# A minibinder against a Paenibacillaceae DUF4259 protein

A tryptophan in the loop at the target's N terminus is the landmark of this site, lying beside a stretch rich in aspartates. The target is a DUF4259 domain-containing protein from Paenibacillaceae, and the binder was a helical miniprotein of 76 residues. All structures and binding outcomes here were predicted computationally, and none was measured in an assay.

Target sequence: MGSWGYGIFENDDALDIRDRFRRHIRKGLPMEEVTRRCVEDFPDPMNDVSVVLALAALQMEQRQLQPEIKQRALSMIAGRKEVNSWVDPEKRVQALESFKQKLLRY

Starting binder: SNIVAELFRRARDFIEKFKKNGYTEKEAQRELHALRRRLREMVEGYDKEIRHLVVSLLKEVRQYIVAYLKAKKAQQ

The starting binder used helices 2 and 3. Its E25, A28, Q29, L32, R62, I65 and L69 surrounded that tryptophan, target W4, while its R36, R40, R51 and K59 paired with target aspartates. Each mutant was built on the baseline, the best design up to that point, and compared with it. Substitutions always refer to the binder.

## The N-terminal loop and neighbouring aspartates

With R51→S + R62→G + K73→D, the binder was predicted to rank far below the starting design. Binder R51 had formed a salt bridge with target D41, and R62 had rested against target W4 while hydrogen-bonding to the backbone of S3 and S85. The mutant could not be placed reliably. Losing positive charge against an acidic surface is a plausible cause.

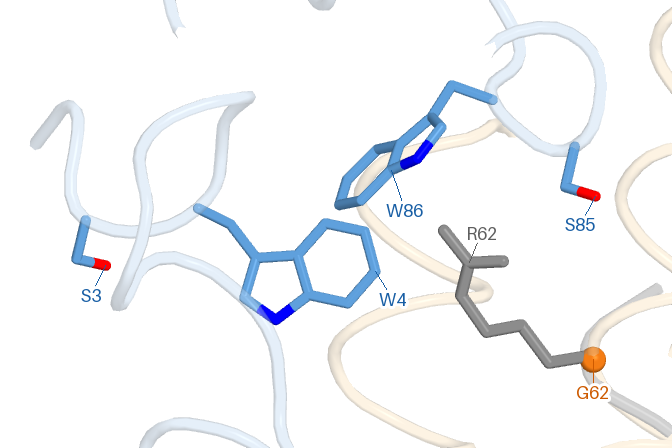
R62→G near target S3, W4, S85 and W86, with the old side chain gray, the new one orange and target residues blue. Only one of the repeated predictions is pictured each time, with dashes for its possible hydrogen bonds; the description keeps to bonds found in a majority of the models.

Given Q29→H + R36→Y, the binder's modelled hold tightened, and this mutant became the baseline. Binder H29 hydrogen-bonded to the backbone of target G2 and kept contact with W4. Y36 replaced the arginine's salt bridges to target D13 and D16 with hydrogen bonds, laying its ring along D12, D13 and D16. Tyrosine may suit this spot by combining a broad surface with a hydroxyl donor. The gain came even though binder A28, R62 and L69 moved off target W4.

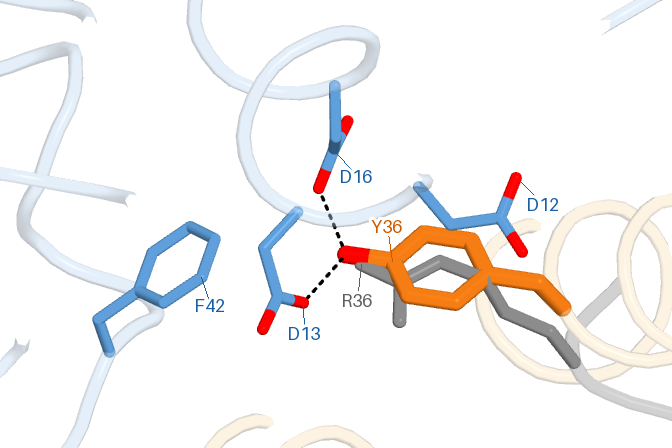
R36→Y with target D12, D13, D16 and F42.

Predicted affinity following H29→F + H33→K + K59→R fell steeply. Binder F29, whose ring cannot hydrogen-bond, left target G2 and W4 for V87. K33 touched target L15 instead of hydrogen-bonding to D12. R59 kept the salt bridges to target D13 and D48, which makes the lost histidines the likelier cause, although binder R40 also parted from target D41.

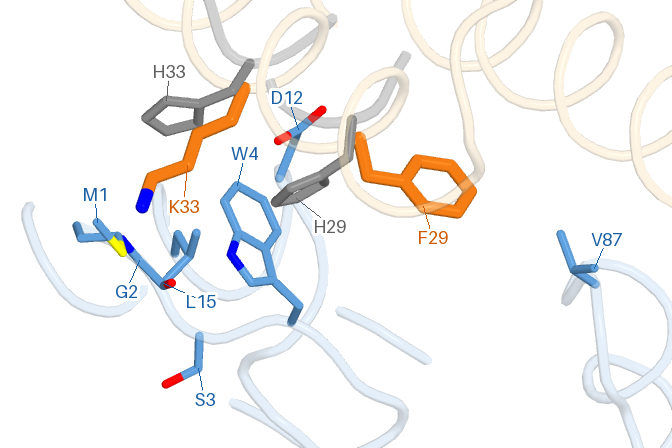
H29→F + H33→K with target G2, W4, D12, L15 and V87.

The Y36→L + K59→R + V66→E mutant seemed, in the model, to bind much less strongly than the baseline. Binder L36 reached only target D16 and made no hydrogen bonds. E66 merely grazed target W86 and V87, where valine had supplied a nonpolar contact. R59 again kept its salt bridges, so the other substitutions probably mattered more.

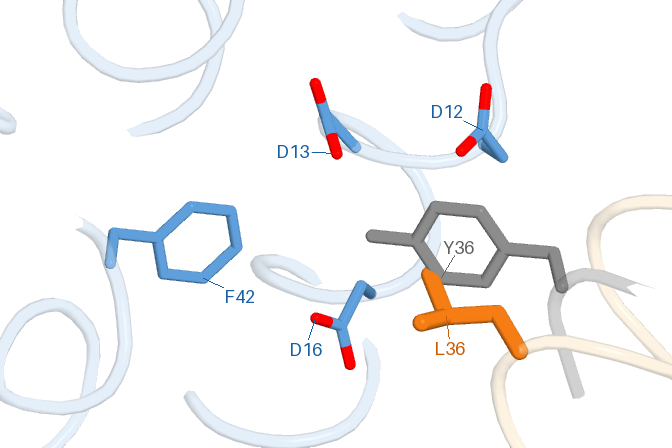
Y36→L with target D12, D13, D16 and F42.

## The acidic patch and the loop around W86

The computed affinity of R51→D + K70→I was far lower than the baseline's. Binder D51 put a negative charge beside target D41, presumably turning attraction into repulsion, and binder R40 lost its bridge to the same aspartate. I70 still touched target V87 but could not reproduce the lysine's hydrogen bond to the N84 backbone.

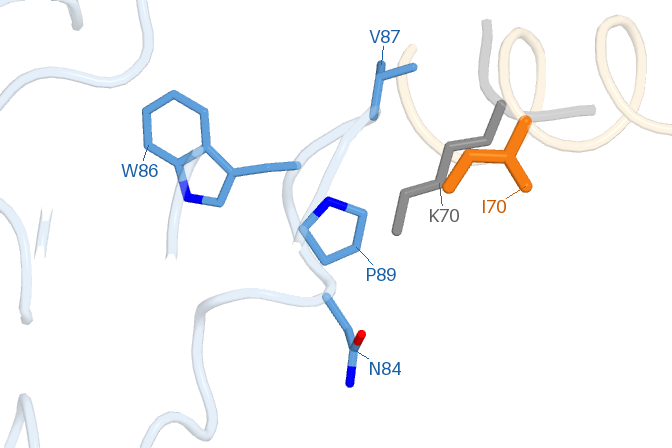
K70→I with target N84, W86, V87 and P89.

With Y36→R + S56→A, the binder likely ranked below the baseline in predicted binding. The restored arginine recovered its salt bridges to target D13 and D16 but lacked the ring's close contact with D16. Since binder S56 had only brushed target P43, the result suggests that tyrosine served better than arginine at 36, even among aspartates.

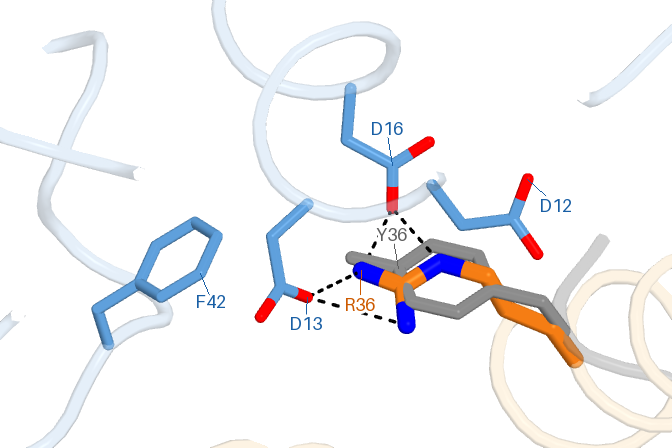
Y36→R with target D12, D13, D16 and F42.

Once Y36→E + R62→Y was present, the predicted hold loosened greatly. No dependable binding arrangement emerged, so the new contacts are unknown. Glutamate at binder position 36 would have faced target D12, D13 and D16, a likely source of repulsion. Tyrosine at 62 removed a positive charge from beside the backbone of target S85.

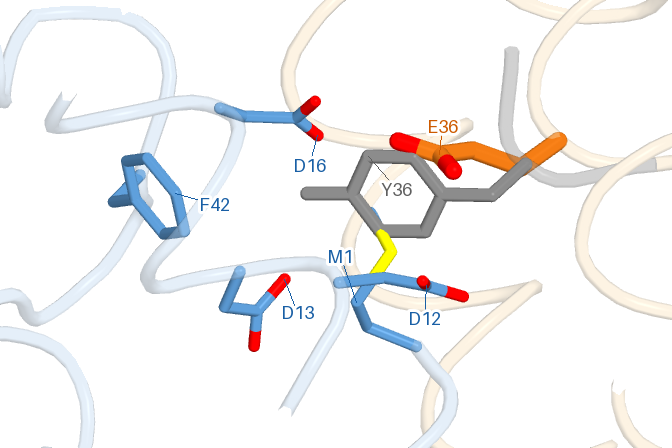
Y36→E with target D12, D13, D16 and F42.

Modelled affinity after K59→L + R62→N dropped sharply, and this complex was also too uncertain to interpret. Leucine could not replace the salt bridges from binder K59 to target D13 and D48. Asparagine at 62 was shorter than arginine and uncharged. Either change could have caused the loss.

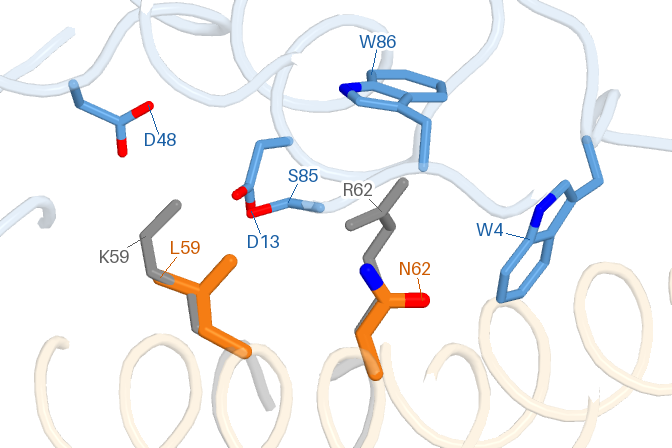
K59→L + R62→N, laid onto the earlier design's pose, with target W4, D13, D48, S85 and W86.

It appeared from the prediction that A28→V + R30→E + Y36→F bound less strongly than the baseline. Neither binder V28 nor E30 held a lasting contact. F36 lay against target D12, D16 and F42 but, lacking the hydroxyl, lost the hydrogen bonds to D13 and D16. Binder H29 also shifted from target W4 toward E10 and N11, so the hydroxyl may be only part of the explanation.

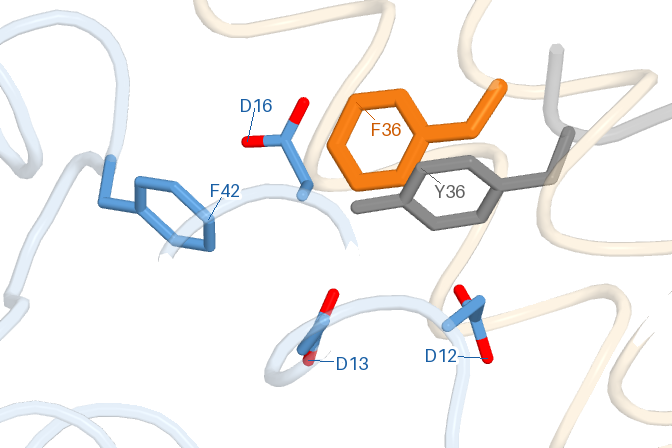
Y36→F with target D12, D13, D16 and F42.

For Y36→F + R40→K, predicted affinity was much lower than the baseline's. Binder F36 again lost its hydrogen bonds and its contact with target D13. K40 preserved the salt bridges to target D16 and D41 but no longer lay snugly against D41. Aromatic bulk and positive charge were apparently not enough at these positions.

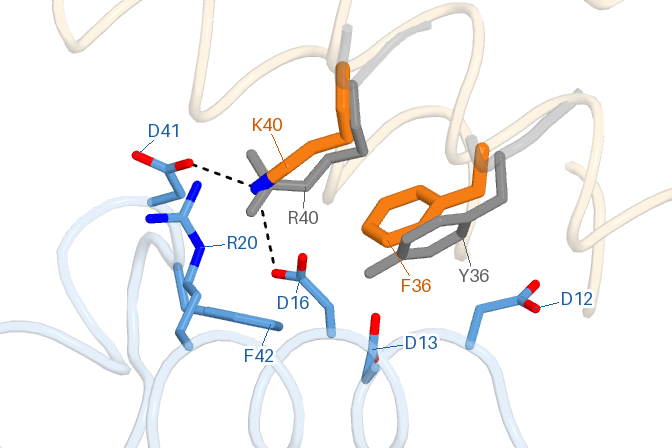
Y36→F + R40→K with target D12, D13, D16, R20, D41 and F42.

With R62→K + K73→Y, the binder was predicted to rank alongside the baseline, which was retained. Binder K62 gave up the hydrogen bond to the target S85 backbone and only skimmed N11 and W86, while Y73 made no persistent contact. That hydrogen bond thus looked dispensable. Lysine was the first replacement at 62 to keep the positive charge, which may explain the tolerance.

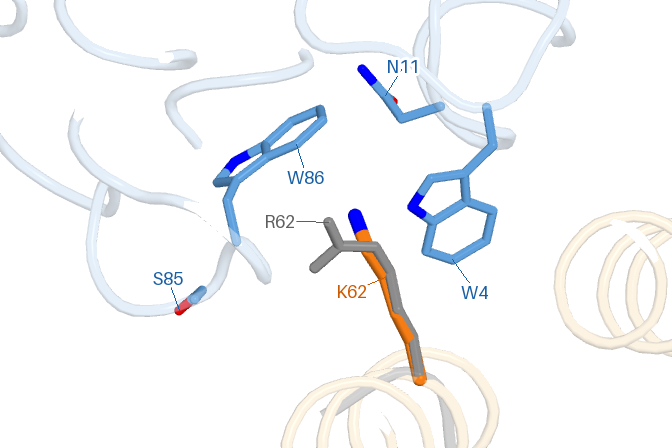
R62→K with target W4, N11, S85 and W86.

## The surface from E40 to P43

When H52→E + R62→Q was present, the computed hold weakened greatly. Binder H52 had hydrogen-bonded to the backbone of target E40 and covered D41, F42 and P43. Glutamate lost that bond and the F42 contact, and brought negative charge to an acidic segment. The neutral binder Q62 found no stable partner.

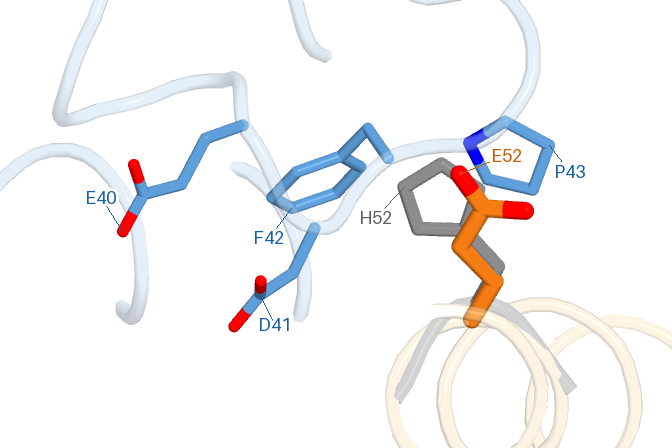
H52→E with target E40, D41, F42 and P43.

Predicted affinity following K19→E + R30→Q + V55→I increased, and all three substitutions passed into the new baseline. Binder I55 met target F42 and P43 as valine had, and its extra carbon may have filled this nonpolar spot better. E19, on helix 1, had no regular target contact, and Q30 stayed at the fringe of target M1. Elsewhere, binder K26 gained contact with target W4, and Y36 lost its hydrogen bond to D16. No single substitution can be credited.

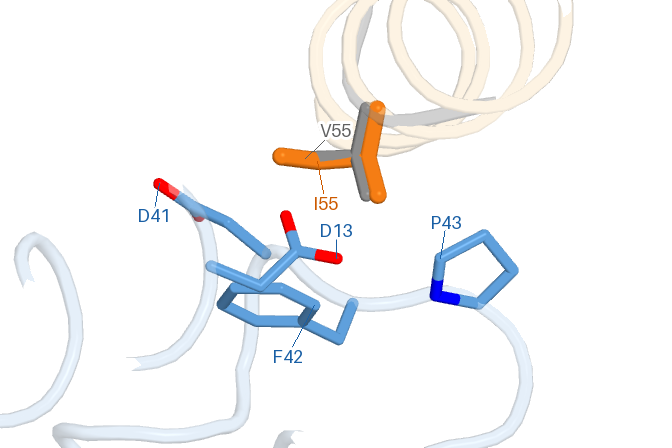
V55→I with target D13, D41, F42 and P43.

The R40→W + V66→L mutant seemed to bind far less strongly in the model, which gave no trustworthy placement. Binder R40 had bridged target D16 and D41, a job that a bulky, neutral indole cannot do. Leucine at 66 might also have crowded target W86 and V87, but there were no reliable contacts to check this against.

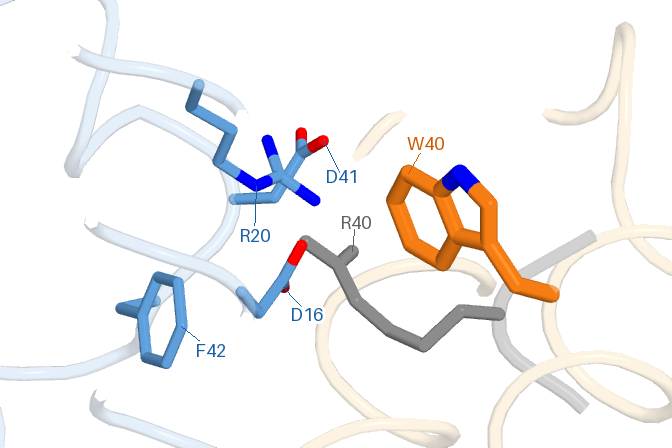
R40→W with target D16, R20, D41 and F42.

The expected affinity of Q30→H + R40→L was lower than the baseline's. Binder L40 lost both salt bridges and hardly reached target D16, while H30 lost only a marginal contact with target M1. The arginine's bridges therefore seemed to outweigh any repulsion from nearby target R20. Binder Y36 regained its hydrogen bond to D16 without rescuing the mutant.

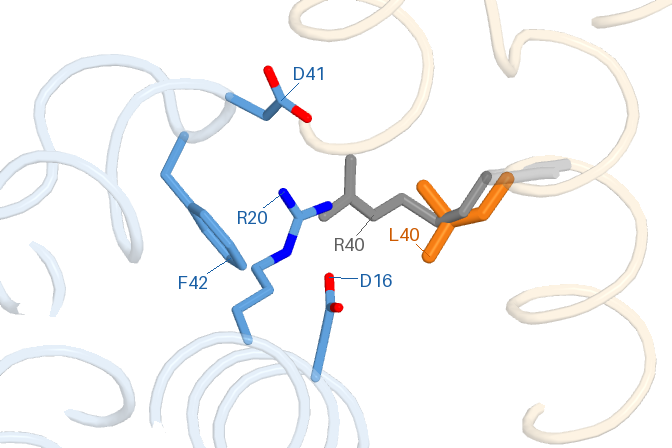
R40→L with target D16, R20, D41 and F42.

## Target D41 and the flank at V87

With Q30→T + R51→T + R62→E, predicted binding ranked far below the baseline, and the binder's position on the target was unresolved. Threonine at 51 could not form a salt bridge with target D41, and glutamate reversed the charge at 62. Both probably mattered more than the change at the peripheral position 30.

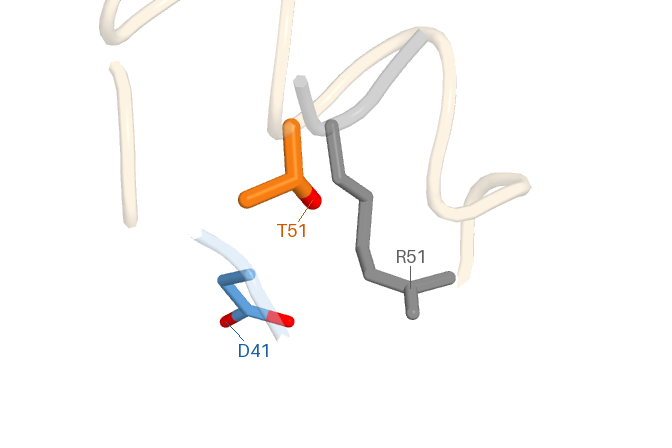
R51→T with target D41.

Under E25→L + R51→M + L69→F, the modelled hold loosened markedly. Binder L25 kept contact with target V87 but lost W4 and the glutamate's hydrogen bond to Y6. F69 touched V87 just as leucine had. M51 still lay against target D41 without a salt bridge, suggesting that a long side chain alone was insufficient. Binder Y36 also lost its hold on target D13.

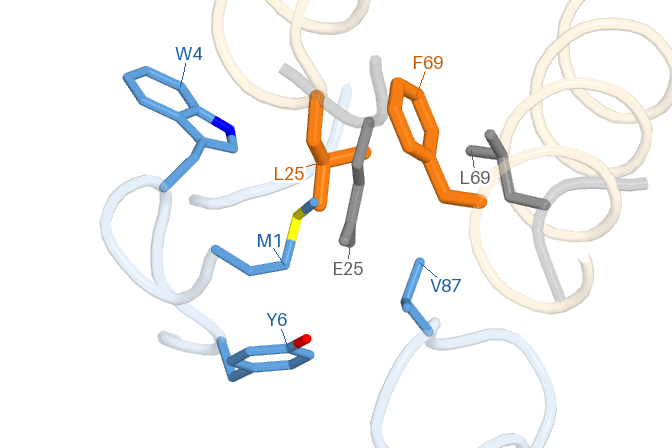
E25→L + L69→F with target M1, W4, Y6 and V87.

## The complete interface

The best design carried K19→E + Q29→H + R30→Q + R36→Y + V55→I. It was predicted to bind far better than the starting design, with a confidently modelled interface.

Final binder: SNIVAELFRRARDFIEKFEKNGYTEKEAHQELHALYRRLREMVEGYDKEIRHLVISLLKEVRQYIVAYLKAKKAQQ

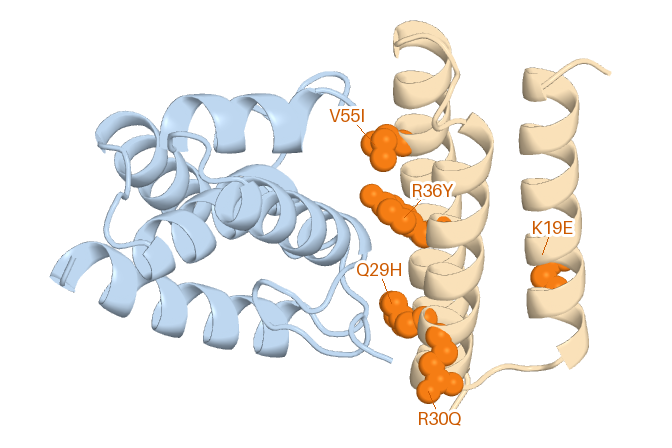
The final complex, with the target pale blue, the binder pale orange and side chains that differ from the start as orange spheres.

## What the target wants

The predictions favored positive charge against the target's aspartates: binder R40 for D16 and D41, R51 for D41, and K59 for D13 and D48. Position 62 also seemed to need a positive side chain, either arginine or lysine. Position 36 was the exception, where tyrosine, covering target D12, D13 and D16 and hydrogen-bonding to D13, was preferred to arginine.

Around this centre, the favored designs used side chains that combined surface contact with hydrogen bonding. Binder E25 and H29 sat at the target's W4 loop, H33 at D12, H52 at E40 to P43, and K70 at the loop from N84 to V87. Nonpolar contact came from binder I55 on target F42 and P43, V66 on W86 and V87, and L69 on V87.

The predictions argued against acidic residues at binder positions 36, 51, 52, 62 and 66, against neutral replacements for the key arginines and K59, and against removing the hydroxyl of Y36. Because every mutant combined substitutions, these preferences remain inferences, best supported at the repeatedly varied positions 36, 40, 51 and 62.